The target was a peptidyl-prolyl cis-trans isomerase from Tepidimonas.

Target sequence: MNQAVHTPGPDTAPARVAPDSFVTLHYRLAGADGTVLIDTFAAQPATLSLGSGELAPALEQCLLGLAEGDEATFELPPGQAFGARDPAKVQWVAQRLLQQLGAPPEGFAVGDVVQFPTPDGQGSYAGTVRAARDDGALCVDFNHPLADQAVRLTVRIIGVL

Starting minibinder sequence: SLSFFEESQKLFIKFLQLYENRDSERREELYNRWKSTMKKRRSGELSYEEAIKELKKILEEAQ

Predicted starting complex, target first:
């Protein structure tokens, strides 16, 4: 259980986050390498349905018991939120296949995040370019960007239903 | 559904490894079957289980 800083709102006894709650919140999700995956604080709040799969289970556990107005920061150890890095998810993708998948044309750089339409065209696979070959192939890392990292979750609860 | 998306992604990553090592005609044939299977799952012609079984069969044939 990660330790959190909890600052409840004054003079209020609002509903508390439970496993099936519908929650409106600001949150920031960042890795130890400085990668910020999500940050709503400078934008509009998000709405999450706990138990829906929208948020990793370990992150949902952090939200349980929080109430409207609460602010907290949680530190999760490496692998707890987004699992271990899987070397099998790092694959060379031939240039011809990149074109068939509908990926953008030439010009990818190491470090770019690439999104390919799924073969049926209705979703996308995302990966990070780790290397390029002179025949046009890209080494694509399909691991979650925060795999094997400690994760910091910062939240401000706006509403609980 | 999101569950089918995750499982099909895992299988597709394995397909990429095999696709890299095959001649162009075989690769195109297997990829077209993959695309067709995913479209049939989306339309409801195949169930989750039927679609996953077909994707695994494509991987077996690619080895």
């Amino acid at each position: 259980m990660n330790q959190a800083v909890h600052t409840p709102g004054p003079d209020t006894a609002p509903a508390r986050v439970a496993p099936d709650s519908f929650v409106t919140l600001h949150y920031r999700l960042a890795g130890a390498d400085g990668t910020v995956l999500i940050d709503t604080f400078a934008a509009q709040p998000a709405t999450l349905s706990l138990g829906s799969g929208e948020l990793a289970p370990a992150l949902e556990q952090c939200l349980l018991g929080l109430a409207e107005g609460d602010e907290a920061t949680f530190e999760l150890p490496p692998g707890q939120a987004f699992g271990a890095r899987d070397p099998a998810k790092v694959q060379w993708v031939a240039q011809r296949l990149l074109q068939q998948l509908g990926a953008p044309p030439e010009g990818f750089a190491v470090g770019d995040v690439v999104q390919f339409p799924t073969p049926d065209g209705q979703g996308s696979y995302a990966g990070t370019v780790r290397a390029a070959r002179d025949d046009g192939a890209l080494c694509v890392d399909f691991n979650h960007p925060l795999a094997d990292q400690a994760v910091r979750l910062t939240v401000r609860i706006i509403g609980v239903l | 559904s999101l569950s089918f998306f995750e499982e099909s992604q895992k299988l597709f990553i394995k397909f990429l490894q095999l696709y890299e090592n095959r001649d162009s005609e075989r690769r195109e044939e297997l990829y077209n079957r993959w695309k067709s299977t995913m479209k049939k799952r989306r339309s409801g012609e195949l169930s989750y289980e039927e679609a996953i079984k077909e994707l695994k069969k494509i991987l077996e044939e690619a080895q």

The structures and binding effects here were all computed, so experiments might show something different.

## Variant 1

Carrying Tyr31 to Phe and Met38 to Phe, both in helix 2, the binder was predicted to bind more strongly than the starting design. Without its hydroxyl, residue 31 stayed against the target's Leu97 and Gln100 but left Leu101 and Pro119. Met38 had rested on the target's loop at Pro119 and Asp120, whereas Phe38 lay against Thr118 and Pro119, plausibly a good surface for an aromatic ring.

Elsewhere, binder Phe12 traded target Pro119 for Phe116 and Phe142, and binder Ser8 gained a hydrogen bond to target Tyr125. Binder Trp34 lost contact with target Pro119, and binder Arg42 lost its salt bridge to target Asp120. Neither mutation could be credited alone, and the pair became the working design.

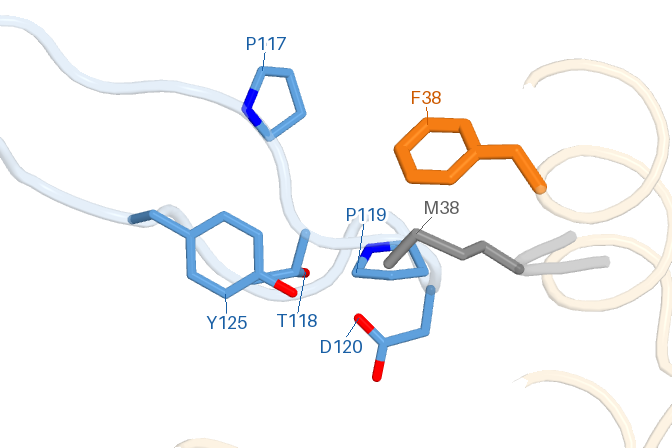
Met38 to Phe beside target Thr118, Pro119 and Asp120, with the old side chain gray, the new one orange and target residues blue. Throughout, dashed lines are the polar contacts of just the one model drawn; a bond that most other predictions lack is treated as absent in the text.

## Variant 2

Put simply, Gln17 to Val with Glu28 to Met made the binder stick far less tightly in the prediction. Gln17 in helix 1 had leaned on target Gln91, and Glu28 in helix 2 had formed a salt bridge with target Arg96. No reliable bound structure emerged. Losing the charge pair was a plausible cause, though valine's poor fit to helices could also have contributed.

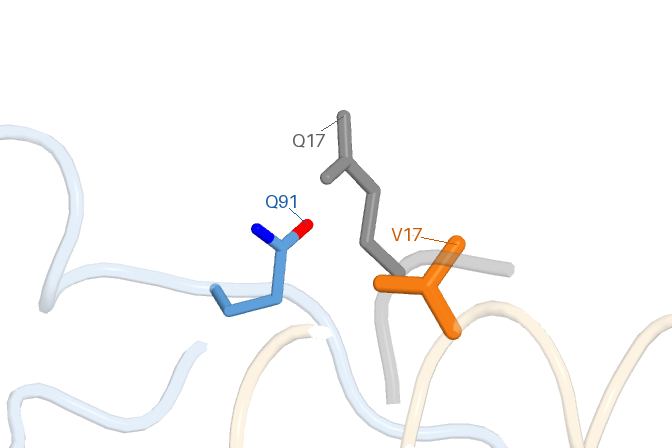
Gln17 to Val beside target Gln91.

## Variant 3

Binding was modelled for Gln9 to Arg, which hurt it badly. Like the glutamine, this helix 1 arginine lay against target Tyr125, and it added a hydrogen bond to the backbone of target Phe142. However, it also brought a positive charge close to target Lys89, and repulsion probably outweighed the new bond. Farther along, binder Phe15, Leu16 and Tyr19 lost their respective contacts with target Leu97, Gln91 and Ala94, while binder Arg27 came near the similarly charged target Arg96.

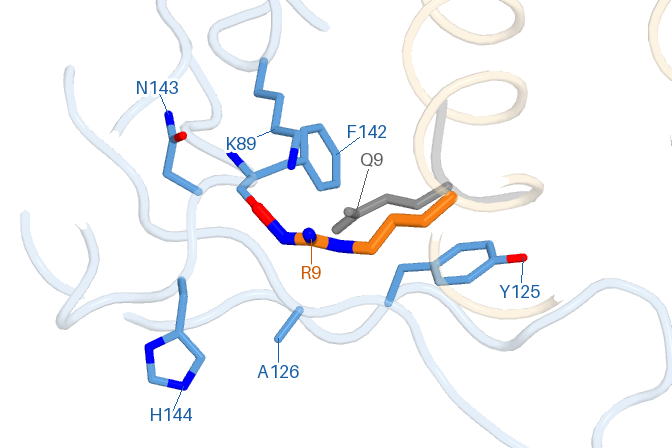
Gln9 to Arg among target Lys89, Tyr125 and Phe142.

## Variant 4

For the variant with Phe12 to Val and Arg42 to His, predicted affinity fell far below that of the working design. Phe12 had reached from helix 1 into a hydrophobic patch made of the target's Leu101, Phe116, Tyr125 and Phe142, while Arg42 in helix 2 had touched target Asp120. The variant could not be placed on the target with confidence. Valine was probably too small to span the patch, although the histidine may have shared the blame.

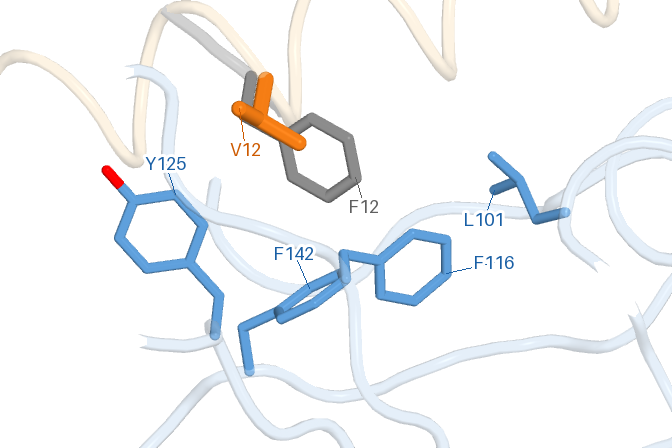
Phe12 to Val among target Leu101, Phe116, Tyr125 and Phe142.

## Variant 5

With Gln17 to Ser and Tyr19 to Leu, both in helix 1, computed affinity fell. The short serine hardly reached target Gln91, the glutamine's former partner. Leu19 preserved the tyrosine's contact with target Leu97, but lost its contact with Ala94 and its hydrogen bond to Gln100. Binder Phe15 and Leu16 also came away from target Leu97 and Gln91, respectively. A new hydrogen bond from binder Glu28 to target Gln100 apparently did not make up for the thinner packing.

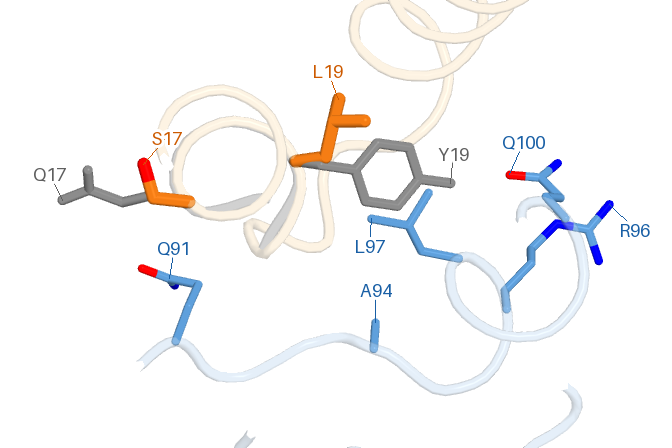
Tyr19 to Leu and Gln17 to Ser near target Gln91, Ala94, Leu97 and Gln100.

## Variant 6

Once the binder acquired Tyr19 to His and Glu28 to Phe, the complex was expected to be much less stable. There was no dependable structure to inspect, so only the old contacts offered clues. Phenylalanine could not replace the salt bridge to target Arg96, and histidine may have been too short and polar to cover target Ala94 and Leu97 while reaching Gln100.

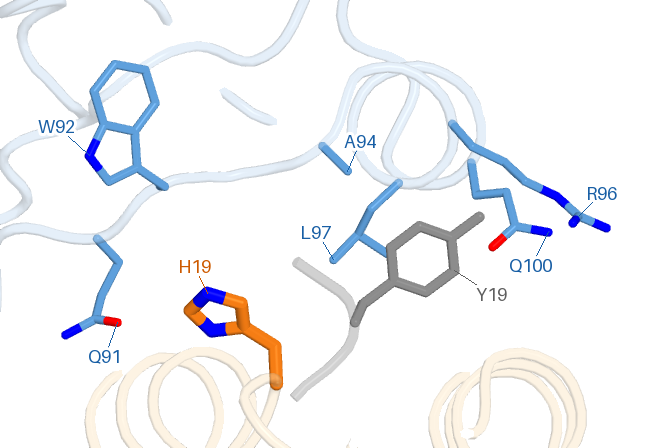
Tyr19 to His near target Ala94, Leu97 and Gln100.

## Variant 7

Carrying Phe5 to Pro and Leu16 to Phe, the binder formed a far weaker predicted interaction than the working design. Phe5 had rested on target Tyr125, and Leu16 had nestled among target Gln91, Val93, Leu97 and Phe142. The variant's binding mode was uncertain. Proline could have disturbed the start of helix 1 while removing an aromatic contact, and phenylalanine could have overfilled the leucine's space.

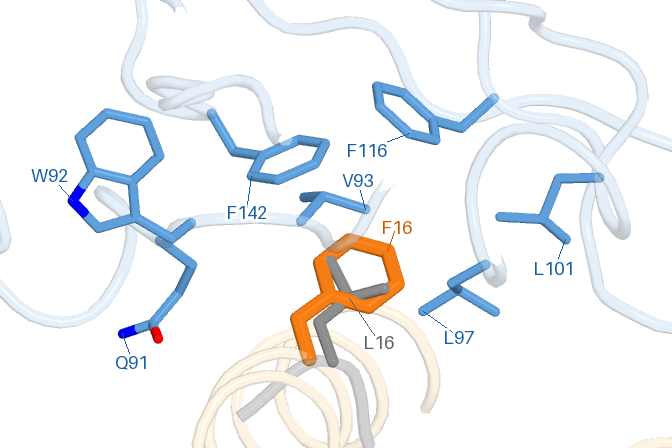
Leu16 to Phe among target Gln91, Val93, Leu97 and Phe142.

## Variant 8

In short, Phe12 to Gln with Arg41 to Glu was predicted to loosen the binder's grip greatly. No convincing complex was found. Glutamine put a polar amide where the ring had met the target's hydrophobic patch, a likely penalty. Arg41 in helix 2 had only grazed target Asp120, but a glutamate there might have been repelled by it.

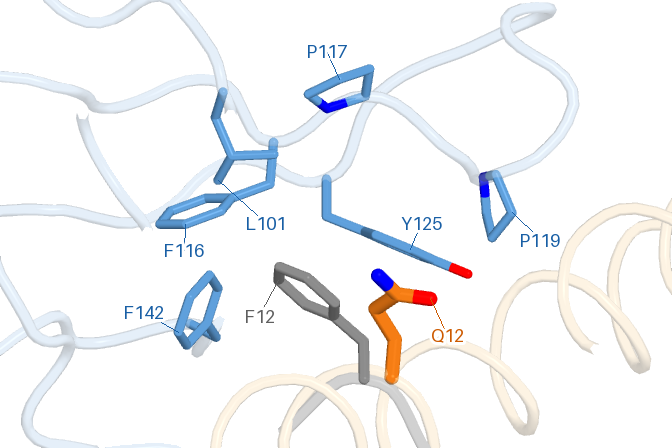
Phe12 to Gln with target Leu101, Phe116, Tyr125 and Phe142.

## Variant 9

Binding was computed for Phe12 to Met with Phe31 to Met, and it suffered severely. Phe12 had occupied the target's hydrophobic patch, and Phe31 had covered target Leu97 and Gln100. Where the methionines sat could not be established. Both were still nonpolar, which suggested that the size or flat shape of a ring mattered at one or both positions.

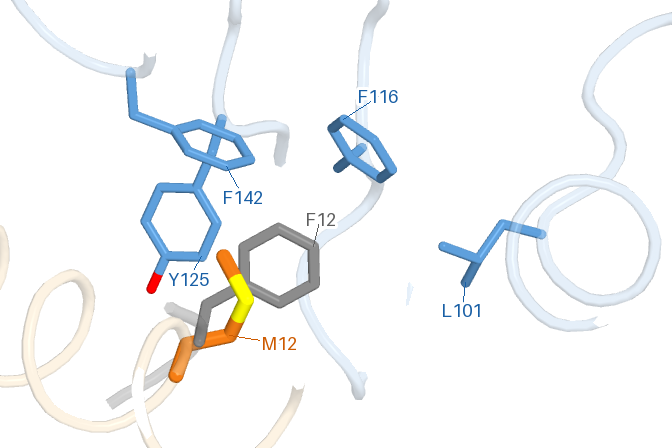
Phe12 to Met beside target Leu101, Phe116, Tyr125 and Phe142.

## Variant 10

For the variant with Phe4 to Tyr and Glu28 to Asp, predicted affinity rose above that of the working design. Residue 4 in helix 1 made no consistent target contact before or after, and Asp28 kept the glutamate's salt bridge to target Arg96. A shorter acid might have held that bridge with less loss of flexibility, but the contacts did not explain the gain or show which mutation supplied it. Both were carried forward.

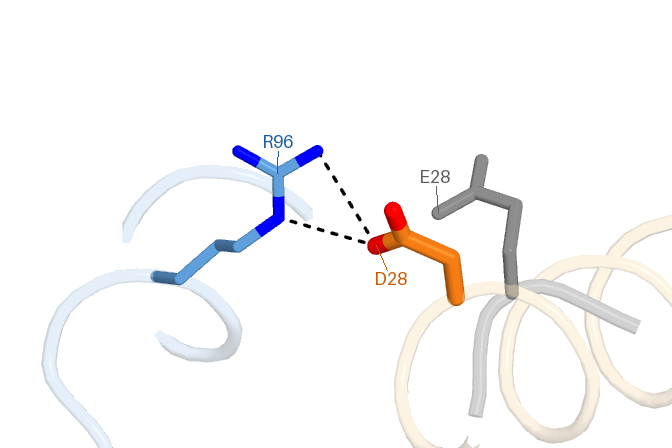
Glu28 to Asp beside target Arg96.

## Variant 11

With Phe12 to His and Arg27 to Pro, modelled affinity dropped sharply. The binder had no well-defined position on the target. Histidine kept a ring at position 12, but a smaller, more polar one that probably suited the hydrophobic patch poorly. Arg27 had only brushed target Ala94, so any harm from proline more likely came from disturbing helix 2.

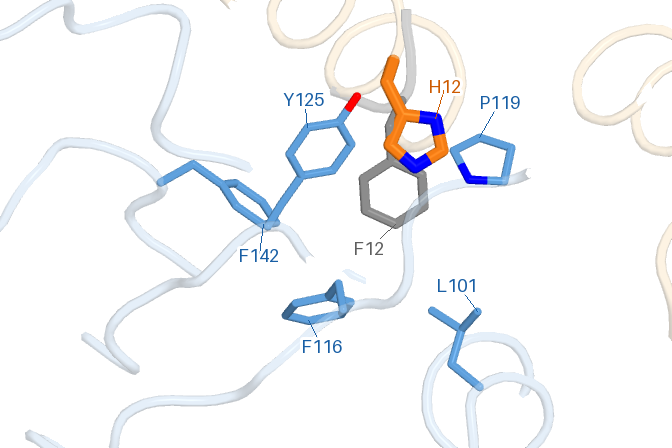
Phe12 to His among target Leu101, Phe116, Tyr125 and Phe142.

## Variant 12

When the updated working design acquired Gln9 to Arg, the complex was predicted to be less stable. Arginine again retained the contact with target Tyr125, bonded to the backbone of target Phe142 and sat close to target Lys89. This time the other contacts survived and the setback was milder. Seeing a loss in both backgrounds strengthened the case for charge repulsion.

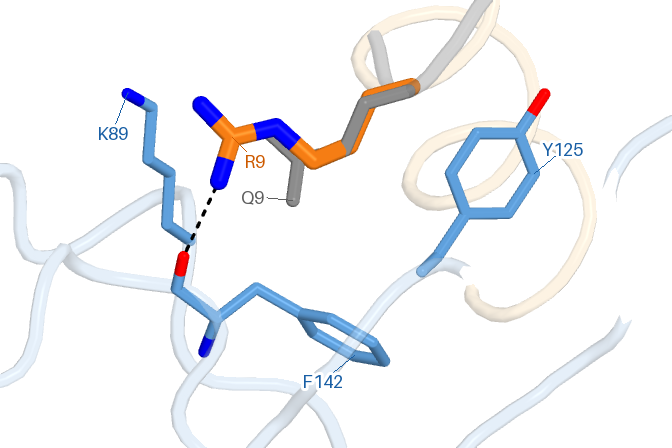
Gln9 to Arg beside target Lys89, Tyr125 and Phe142.

## Variant 13

Carrying Leu55 to Phe, the binder formed a stronger predicted interaction than the working design. From helix 3, leucine had scarcely reached target Pro119, whereas the larger phenylalanine settled against it. Aromatic faces pair well with proline rings, which probably explained the gain despite the loss of a hydrogen bond between binder Tyr48 and target Asp120. The mutation joined the working design.

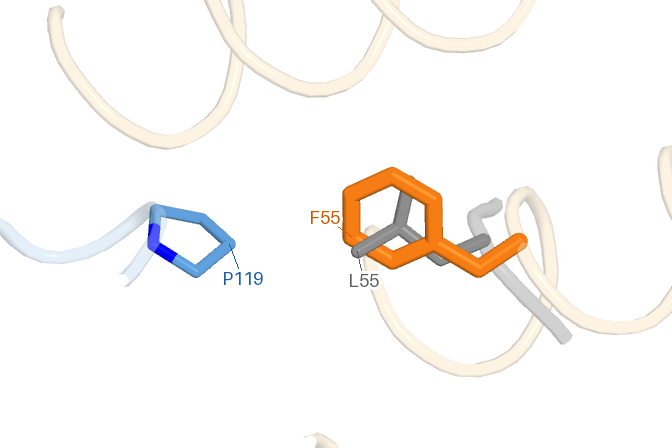
Leu55 to Phe beside target Pro119.

## Variant 14

Put simply, Phe15 to Leu made the modelled binder hold on far less tightly. Phe15 in helix 1 had lain against target Leu97, and the leucine version gave no trustworthy complex. That modest contact did not fully explain such a large loss. The ring may also have supported the packing between the binder's own helices.

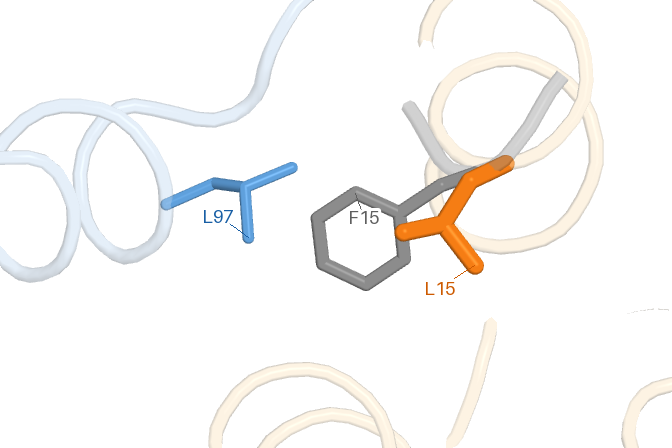
Phe15 to Leu beside target Leu97.

## Variant 15

Binding was evaluated for Phe15 to Tyr with Phe38 to Leu, and was predicted to be much worse. Unlike the phenylalanine, Tyr15 only skimmed target Leu97, along with Pro119. Phe38 had by now covered target Pro117, Thr118 and Pro119, whereas Leu38 met Pro119 and Asp120.

Binder Phe31, Trp34 and Lys35 gathered on target Pro119, while binder Phe12 lost target Leu101, Phe116 and Phe142. This resembled the starting interface, hinting that a ring at position 38 helped seat Phe12, although the added hydroxyl at position 15 could also have caused the shift.

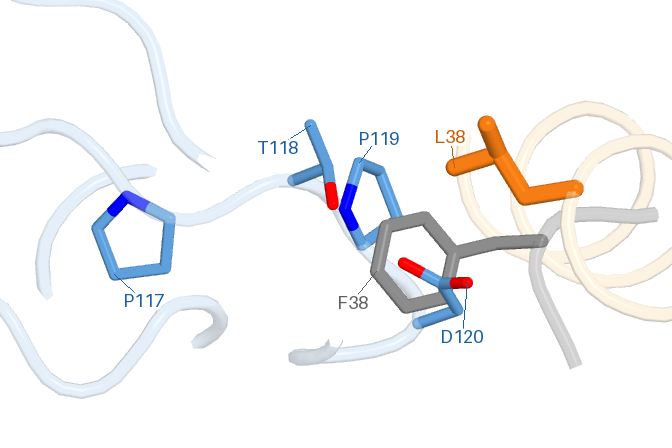
Phe38 to Leu beside target Pro117, Thr118, Pro119 and Asp120.

## Variant 16

For the variant with Phe15 to Leu and Phe31 to Trp, computed affinity fell steeply relative to the working design. The original rings had both touched target Leu97, with Phe31 also meeting target Gln100, but the new arrangement was too uncertain to read. Leu15 alone had already caused a large loss, so all that could be said for tryptophan was that it did not rescue it.

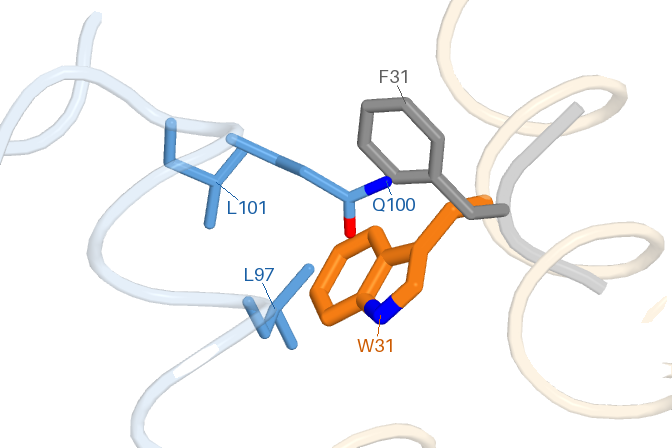
Phe31 to Trp, overlaid on the earlier design's pose, near target Leu97, Gln100 and Leu101.

## What the predictions favored

The best design was variant 13, which carried Phe4 to Tyr, Glu28 to Asp, Tyr31 to Phe, Met38 to Phe and Leu55 to Phe. It was predicted to bind far better than the start, with a confidently modelled interface.

Final sequence: SLSYFEESQKLFIKFLQLYENRDSERRDELFNRWKSTFKKRRSGELSYEEAIKEFKKILEEAQ

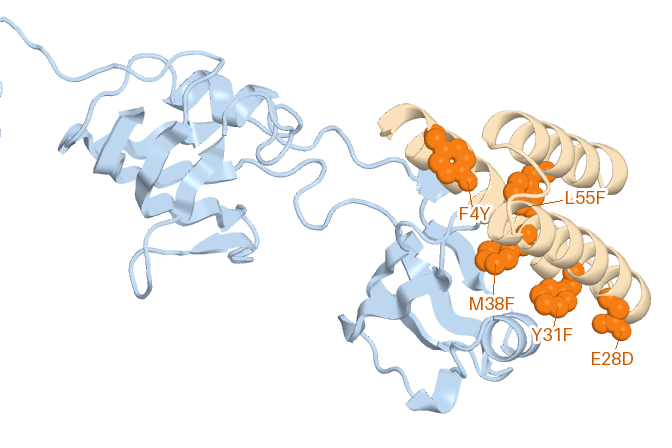
The final complex, with the target pale blue, the binder pale orange and side chains that differ from the start as orange spheres.

The predictions favored a largely hydrophobic face on binder helix 1. Phe12 sat among target Leu101, Phe116, Tyr125 and Phe142, while binder Phe15, Leu16 and Tyr19, joined by Phe31 from helix 2, surrounded target Leu97. Every variant that replaced binder Phe12, Phe15, Leu16 or Tyr19 fared worse, although only Phe15 was changed alone.

Against the target's Pro119 loop, they favored aromatic rings at binder positions 38 and 55, with the cleaner evidence at 55. Binder acids at positions 20 and 28 paired with target Arg133 and Arg96, respectively, though position 20 was never varied.

The clearest things to avoid were arginine at binder position 9, next to target Lys89, and leucine at position 15. Paired mutations also argued, less directly, against smaller or more polar side chains at position 12, removing the acid at position 28, and putting proline into the binder's helices.